Target sequence: MALKHYVLFGFQTEISEEKKRGLLKDIQKDFHNLPEQIVELQDLRIEININPNEQYDFILIATVADLSALSIYAKHEAHQILVQKYIKPYCSLRACVDTQE

Starting nanobody (VHH) sequence: QVQLQESGGGLVQPGGSLRLSCSASGSNFSDLNMGWYRQALGKQRELVANILINGETRYIDSVKGRFTISRDNAKNMVYLQMNSLKPEDTAVYFCNARDNDFGRGNRVYEYWGQGTQVTVSS

In silico complex, binder last:
Amino acid sequence: MALKHYVLFGFQTEISEEKKRGLLKDIQKDFHNLPEQIVELQDLRIEININPNEQYDFILIATVADLSALSIYAKHEAHQILVQKYIKPYCSLRACVDTQE
Amino acid sequence: QVQLQESGGGLVQPGGSLRLSCSASGSNFSDLNMGWYRQALGKQRELVANILINGETRYIDSVKGRFTISRDNAKNMVYLQMNSLKPEDTAVYFCNARDNDFGRGNRVYEYWGQGTQVTVSS
Repeated sequence: MALKHYVLFGFQTEISEEKKRGLLKDIQKDFHNLPEQIVELQDLRIEININPNEQYDFILIATVADLSALSIYAKHEAHQILVQKYIKPYCSLRACVDTQE
Repeated sequence: QVQLQESGGGLVQPGGSLRLSCSASGSNFSDLNMGWYRQALGKQRELVANILINGETRYIDSVKGRFTISRDNAKNMVYLQMNSLKPEDTAVYFCNARDNDFGRGNRVYEYWGQGTQVTVSS
């Protein structure tokens, strides 16, 4: 039994397309390393939006055991470092849903 | 709530300099992306420069090399140093703040000052 945490992110409109491409590459690299650093995080994927007509730039898909584990992941120092590095300076849109199988 | 107050506008000759200041109150200033926008008569408001929480700066091409944005987090201030001013820089300049802390929701909160007039005329 696992919980899926889906988060859509959109960048600020003032960021150039070249900068967005660089950020996406770095975000994908750094976030994909989190499962090795956070015991409660079973899996994490970053997938990039390819449809220019949609407003979000990427989706984060995290797998955890339950809502308690989600809270531990969310507050974890390794996660917060990436939030401060990539999300807080550059993102302006967020949407989230949590599901359970 | 963030409240923004601009100062430092005025009348200046072409080639002159002005320094705009914006004080911010009511929030965690170090968590705000700050910016300067301008609106000339009959034109849409446009970005001039911004400075992110990580210190990264951006400028529109028409002001690069002439304008410098900076911030002082201890004083809750953002500045725009404007050198080599041209008549086309004449506009009302607005301070802008964006609170990208999604811990308070899924939306960015945006705040604007009342604006300060810059006039470049011989």

The target was a stress-response A/B barrel domain-containing protein from Porphyromonas, possibly a single domain of it. The site comprised its Ile87 to Arg94 stretch, running from a helix through a loop into a strand, and a patch around Gln12, Glu14, Ile15 and Lys19. The nanobody engaged it with all three CDRs and framework residues Tyr37 and Leu47.

Residues are numbered sequentially along each chain, not by an antibody scheme. Every substitution was in the binder, and each step was compared with the best design so far, called the reference. All structures and binding effects here are computed estimates, presumably reasonable, rather than measurements.

## Step 1

Asp31→Glu + Leu52→Arg was predicted to bind far worse than the starting design. Asp31 in CDR1 had formed a salt bridge with the target's Lys88, and Leu52 in CDR2 had rested against its Tyr90. The variant had no reliable pose. Glutamate kept the negative charge, so arginine at a nonpolar contact was the likelier culprit, though neither was tried alone.

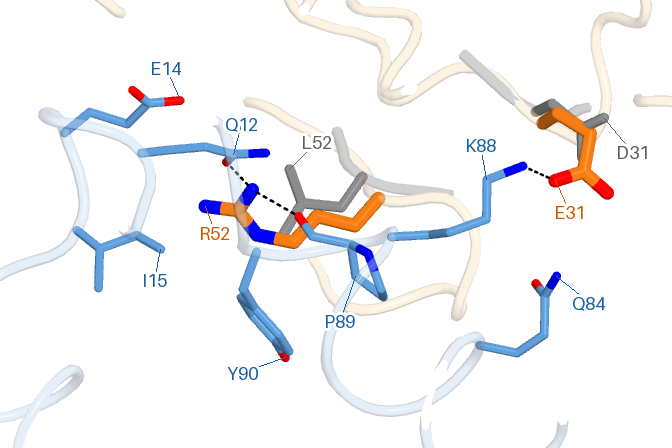
Asp31→Glu + Leu52→Arg near target Lys88 and Tyr90, with old side chains gray, new ones orange and target residues blue. Dashes in these pictures mark polar contacts in a single prediction; some don't hold up in repeat predictions, and the text doesn't count them.

## Step 2

Ile53→Thr was expected to hurt binding. In CDR2, isoleucine had lain against the target's Lys88 and Pro89, which threonine only grazed. The smaller, more polar side chain probably covered too little of the proline ring and the lysine's hydrocarbon stem.

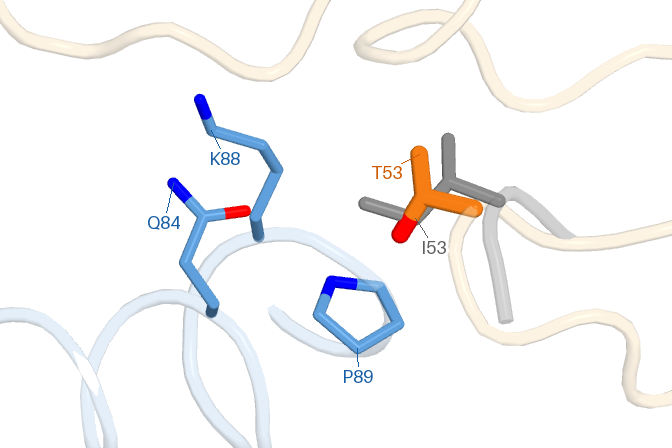
Ile53→Thr with target Lys88 and Pro89.

## Step 3

With Phe102→Tyr, the nanobody was expected to be a much weaker binder. This CDR3 phenylalanine had nestled among the target's Ile87, Cys91, Ser92, Leu93 and Arg94. Tyrosine instead lay against Val83, Ile87 and Lys88 and hydrogen-bonded to the Cys91 backbone. Accommodating the hydroxyl apparently drew the ring away from the strand.

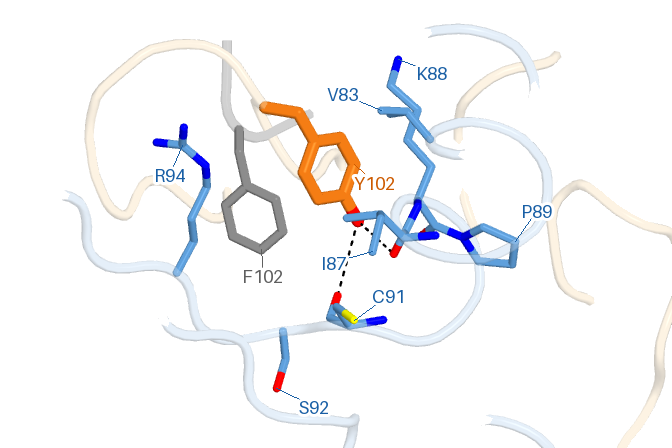
Phe102→Tyr with target Val83, Ile87, Lys88, Cys91, Ser92 and Arg94.

## Step 4

Glu56→Trp + Asn100→His was predicted to bind far worse. Glu56 in CDR2 had paired with the target's Lys19 and both touched and hydrogen-bonded to its Tyr90. Asn100 in CDR3 had hydrogen-bonded to the target backbone at Lys88 and Cys91. No dependable pose remained, and either the lost charge or a ring replacing the small amide could have been responsible.

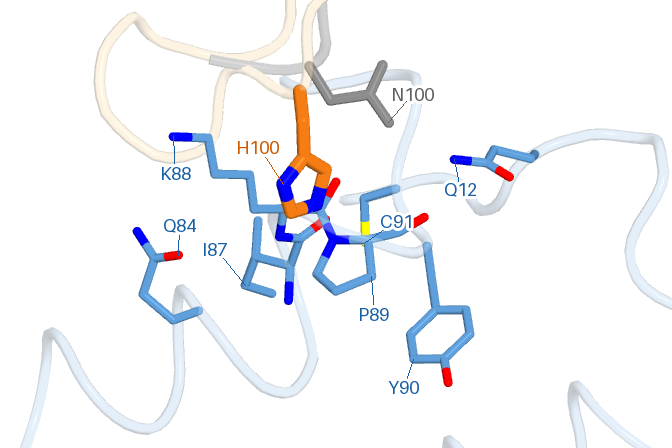
Asn100→His near target Lys88 and Cys91, with the variant laid onto the earlier design's pose.

## Step 5

On its own, Asn33→Phe was expected to hurt badly. Asn33 in CDR1 had hydrogen-bonded to the backbone of the target's Pro89, and without it the complex could not be modelled with confidence. A phenyl ring cannot make that bond and may also have crowded the loop.

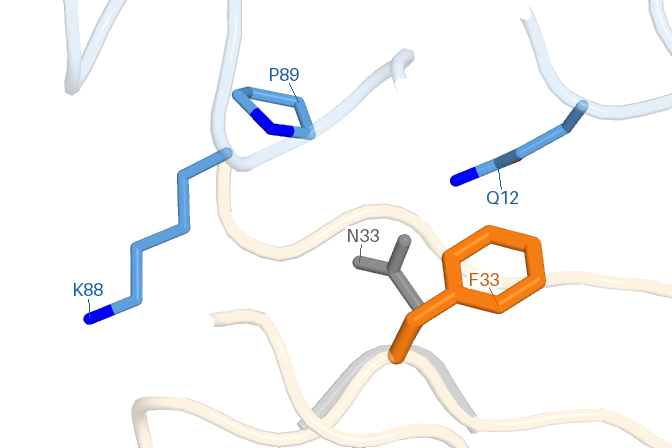
Asn33→Phe near target Gln12, Lys88 and Pro89, overlaid on the earlier design's pose.

## Step 6

Ile53→Met + Asp101→Glu was predicted to bind about as well as the reference, which was kept. Methionine preserved the packing on the target's Lys88 and Pro89, consistent with a need for nonpolar bulk. In CDR3, the longer Glu101 formed a salt bridge with Lys88, which aspartate had hardly reached, but the binder's Tyr37 lost its hydrogen bond to the target's Glu14.

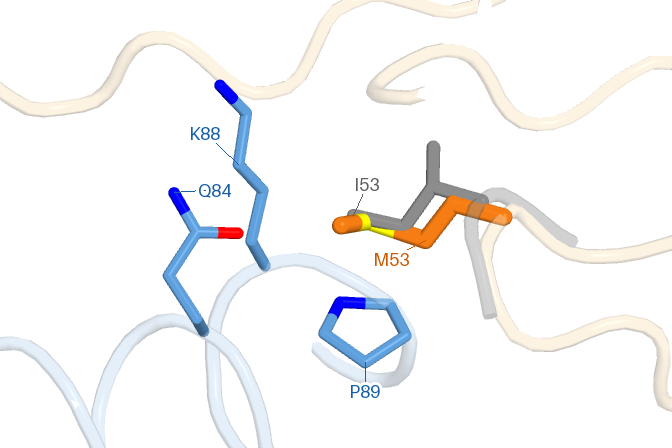
Ile53→Met with target Lys88 and Pro89.

## Step 7

Ile53→Glu + Arg58→His was expected to give a much weaker binder. Arg58 in CDR2 had only skimmed the target's Gln12, Glu14 and Ile15, while Ile53 had packed on its Lys88 and Pro89. The pose became uncertain. Charging that nonpolar contact was a plausible cause, although histidine may have contributed.

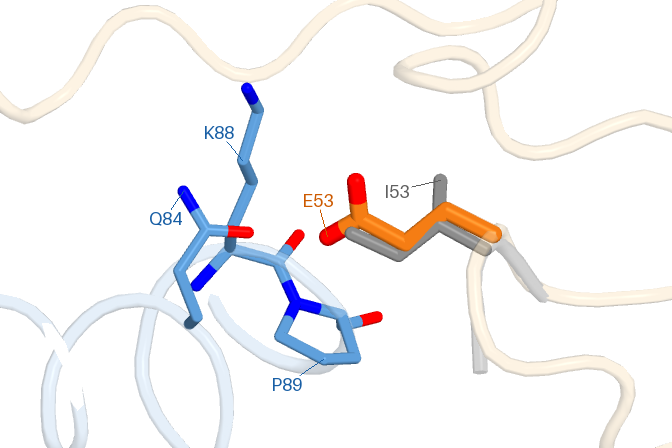
Ile53→Glu near target Lys88 and Pro89, overlaid on the earlier design's pose.

## Step 8

Binding was predicted to be worse with Arg58→Lys + Phe102→Thr. Lys58 gained a hydrogen bond to the target's Glu14 backbone, and the binder's Asn33 and Asn100 gained bonds to Gln12. Thr102, however, only brushed the target's Arg94. The new polar contacts seemingly could not make up for the ring's broad packing.

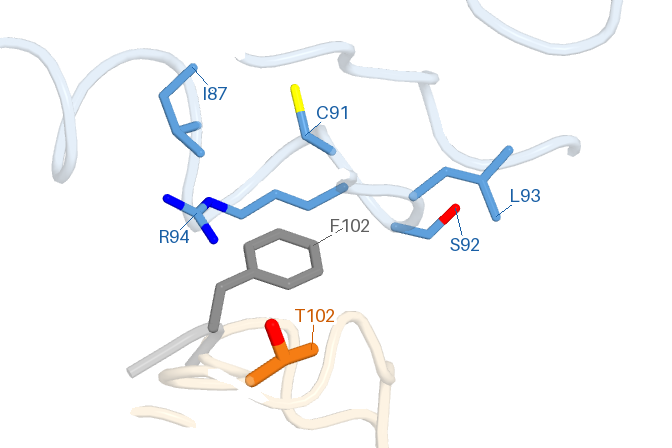
Phe102→Thr with target Ile87 and Cys91 through Arg94.

## Step 9

Asn33→Leu + Phe102→Val was expected to hurt severely. Leucine could not reproduce the hydrogen bond to the target's Pro89 backbone, and valine offered much less surface than the ring that had reached from its Ile87 to Arg94. No trustworthy pose emerged, and either loss might have been enough.

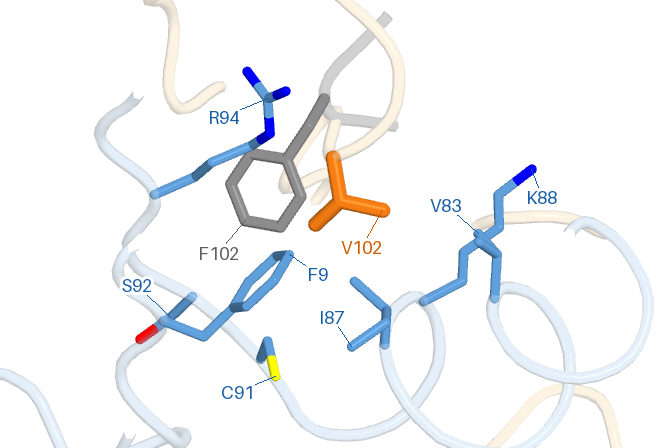
Phe102→Val near target Ile87, Cys91 and Arg94, overlaid on the earlier design's pose.

## Step 10

The Leu52→Val variant was predicted to bind worse. Valine packed on the target's Pro89 instead of Tyr90, and the binder's Asn33 added a hydrogen bond to the Lys88 backbone. Being nonpolar was evidently not sufficient, perhaps because valine was too short to reach the tyrosine.

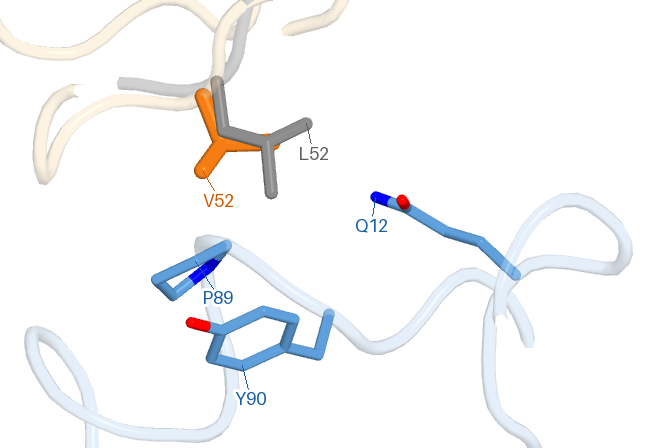
Leu52→Val with target Pro89 and Tyr90.

## Step 11

Asn33→Asp + Val108→Ile was expected to make a far weaker binder. Val108 in CDR3 had touched the target's Ser92, and Asn33 had bonded to its Pro89 backbone, but the variant's placement was unreliable. Aspartate cannot donate a hydrogen bond to a backbone carbonyl, which could explain the result, though isoleucine's part was not isolated.

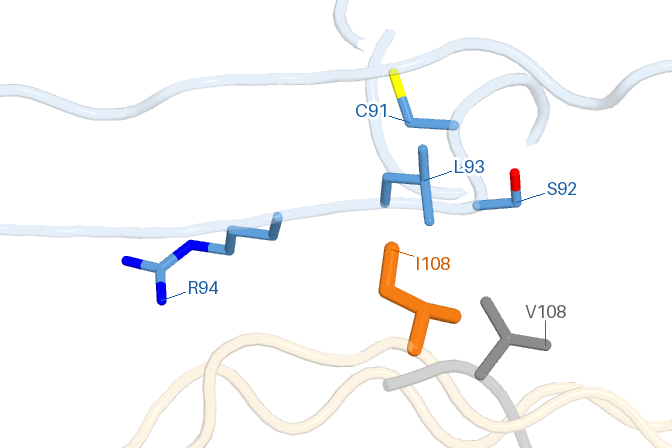
Val108→Ile with target Cys91 through Arg94.

## Step 12

Leu52→Phe was predicted to bind much worse. Leucine's packing on the target's Tyr90 gave way to a complex with no clear pose. Since valine had also fared poorly, the space probably suited leucine's particular size and shape.

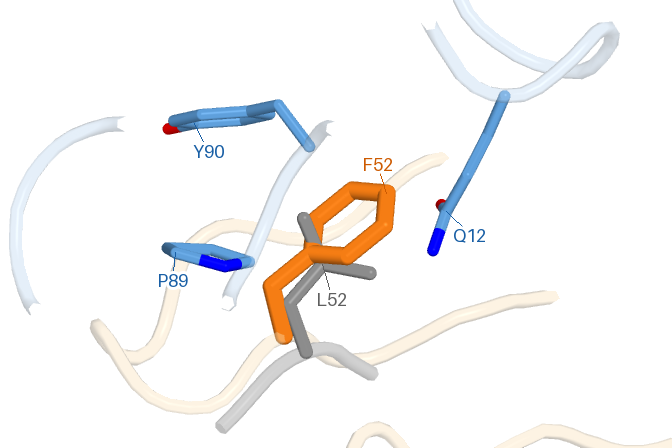
Leu52→Phe with target Gln12, Pro89 and Tyr90.

## Step 13

Together, Ile53→Pro + Arg58→Lys were expected to hurt greatly. Ile53's contacts with the target's Lys88 and Pro89 and Arg58's faint ones around its Glu14 were replaced by no credible pose. Lys58 had been compatible with a pose in step 8, so suspicion fell on proline, which may have distorted CDR2.

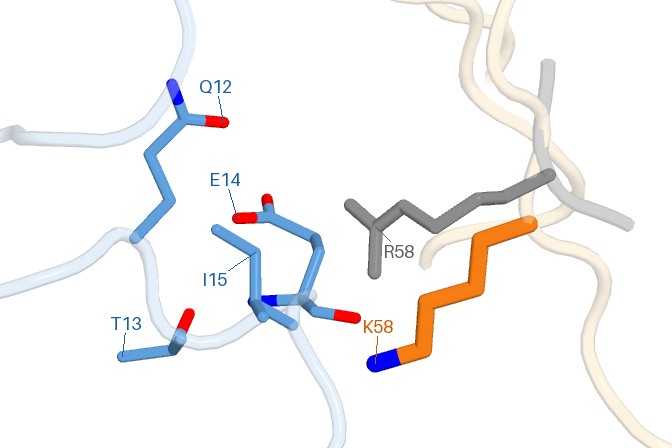
Arg58→Lys with target Gln12 through Ile15.

## Step 14

Arg58→Phe was predicted to bind better and became the reference. Where arginine had made only glancing contact, the ring packed on the target's Ile15, a natural partner for a nonpolar side chain. The binder's Asn33 and Asn100 gained hydrogen bonds to the target's Gln12, and its Asn50 replaced Tyr37 in bonding to Glu14.

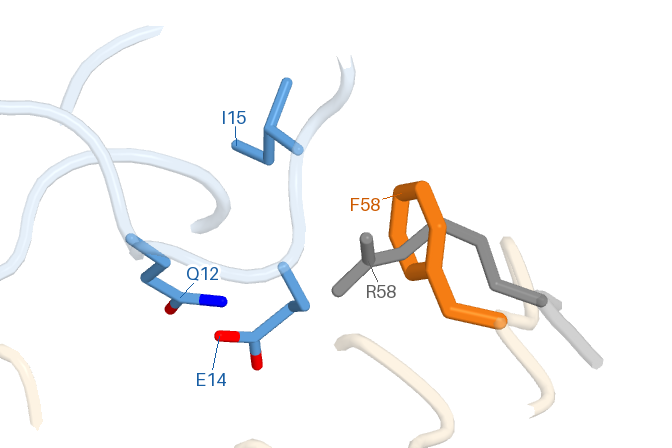
Arg58→Phe with target Gln12, Glu14 and Ile15.

## Step 15

Phe58→Arg + Tyr109→Glu was expected to be a weaker binder than the new reference. Arginine hydrogen-bonded to the target's Gln12, and the binder's Asp101 settled against Lys88, but the Ile15 packing and the bonds gained in step 14 disappeared. Position 109 in CDR3 had no stable target contact with either residue, so the reversal at 58 probably accounted for the decline.

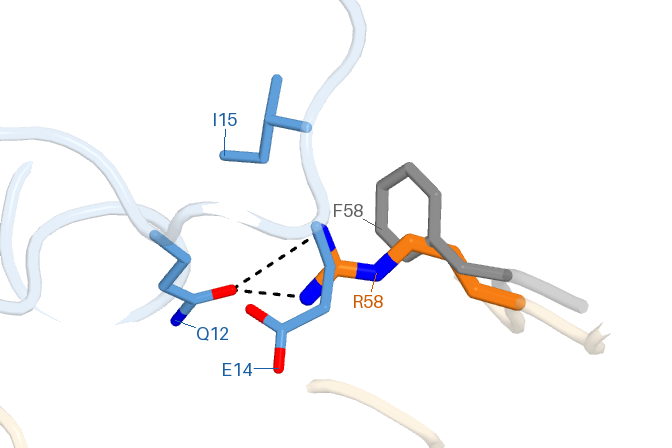
Phe58→Arg with target Gln12, Glu14 and Ile15.

## Step 16

Phe58→Ile was expected to help, and it was carried forward. Isoleucine packed on the target's Glu14 as well as Ile15, suggesting that a compact branched chain fitted better than a ring. The binder's Tyr37 regained its bond to Glu14, while its Asn50 switched to the target's Gln12 and Asn100 let go of that residue.

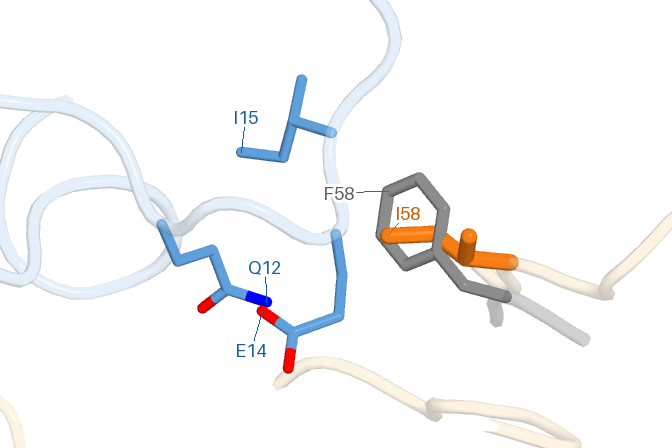
Phe58→Ile with target Gln12, Glu14 and Ile15.

## Step 17

The nanobody with Asn54→Lys + Val108→Tyr was predicted to bind far worse. Asn54 in CDR2 had hydrogen-bonded to the target's Tyr90, and Val108 had sat against its Ser92. Both replacements were considerably larger and may not have fitted, but without a reliable pose their effects could not be separated.

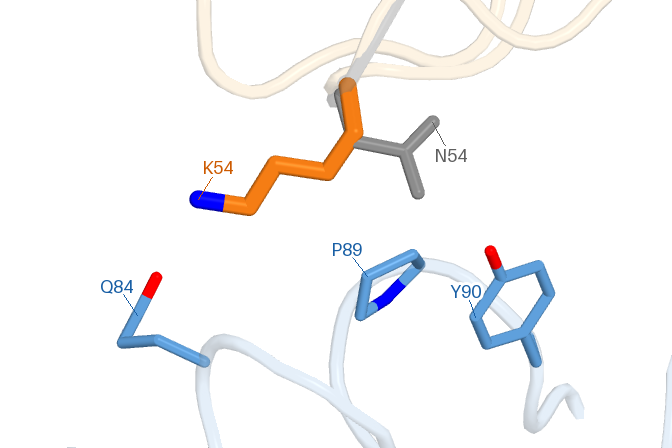
Asn54→Lys with target Gln84, Pro89 and Tyr90.

## Step 18

Asp99→Thr + Val108→Leu was expected to be a stronger binder and became the reference. In CDR3, Thr99 hydrogen-bonded to the target's Lys88, which aspartate had scarcely touched, and Leu108 kept the contact with its Ser92. The binder's backbone gained hydrogen bonds from Asn100 to Lys88 and from Phe102 and Gly105 to the target's Arg94, while Asp31 lost its packing and salt bridge with Lys88. CDR3 may have seated more closely, but neither substitution could be credited alone.

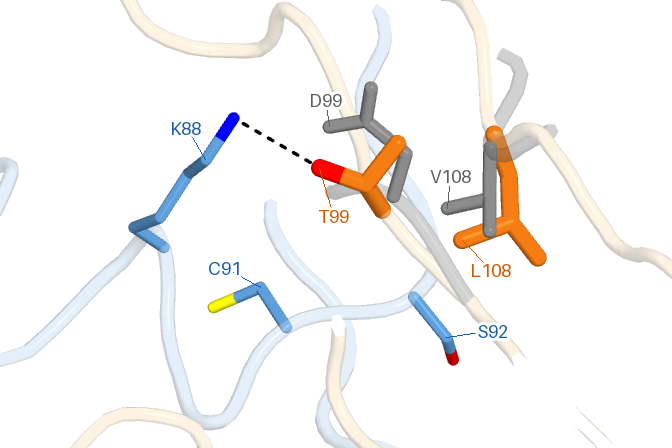
Asp99→Thr + Val108→Leu with target Lys88, Cys91 and Ser92.

## Step 19

Asn54→Asp was predicted to bind much worse. Aspartate lost the hydrogen bond to the target's Tyr90 and only grazed its Gln84. The binder's Glu56 also lost its bond to Tyr90, and Asn33 and Asn50 lost theirs to the target's Gln12. With size nearly unchanged, the likely cause was the missing amide donor or a new negative charge near Glu56.

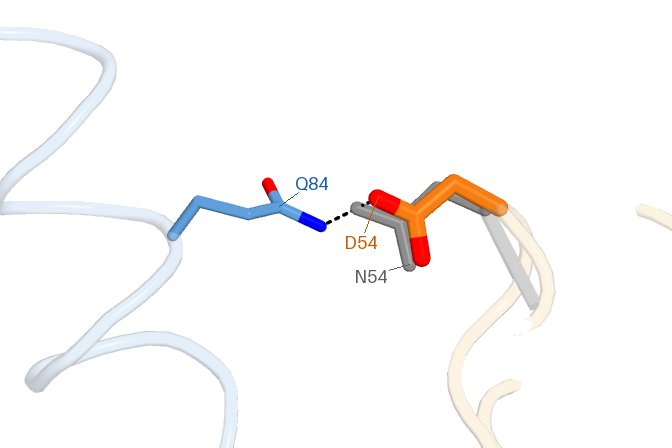
Asn54→Asp with target Gln84, the old binder laid onto the new pose.

## The final design and what the target wants

The best design came from step 18 and differed from the start by Arg58→Ile + Asp99→Thr + Val108→Leu. It was predicted to bind far better than the starting nanobody, with a confidently modelled interface.

Final sequence: QVQLQESGGGLVQPGGSLRLSCSASGSNFSDLNMGWYRQALGKQRELVANILINGETIYIDSVKGRFTISRDNAKNMVYLQMNSLKPEDTAVYFCNARTNDFGRGNRLYEYWGQGTQVTVSS

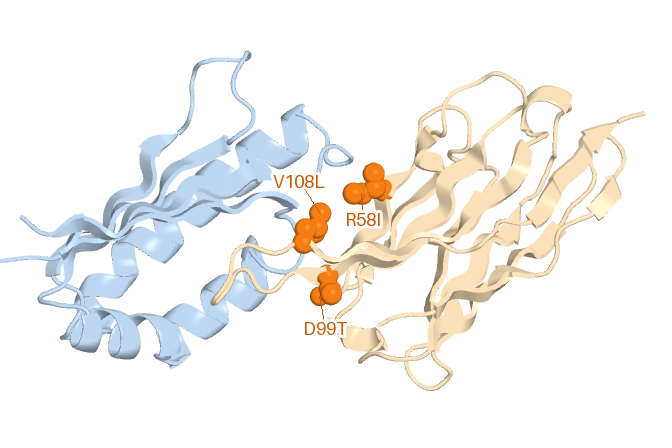
The final complex, with the target pale blue, the binder pale orange and side chains that differ from the start as orange spheres.

The predictions favored well-fitted nonpolar side chains at four binder positions: phenylalanine at 102 against the target's Ile87 and Cys91 to Arg94, leucine at 52 against Tyr90, isoleucine or perhaps methionine at 53 over Lys88 and Pro89, and isoleucine at 58 against Glu14 and Ile15. Threonine at 99 and leucine at 108 were favored as a pair.

They also favored keeping the binder's Asn33 and Asn100 to bond with the backbone of the target's Lys88 to Cys91 loop, and Asn54 to bond with Tyr90. Salt bridges from the binder's Glu56 to the target's Lys19 and from Arg98 to Glu14 persisted, though neither was probed alone.

The changes to avoid, by these predictions, were shrinking or enlarging Leu52, putting threonine at 53, adding a hydroxyl to Phe102, returning to arginine at 58, and giving up the amide at 33 or 54, where even the similarly sized aspartate appeared only in much poorer designs.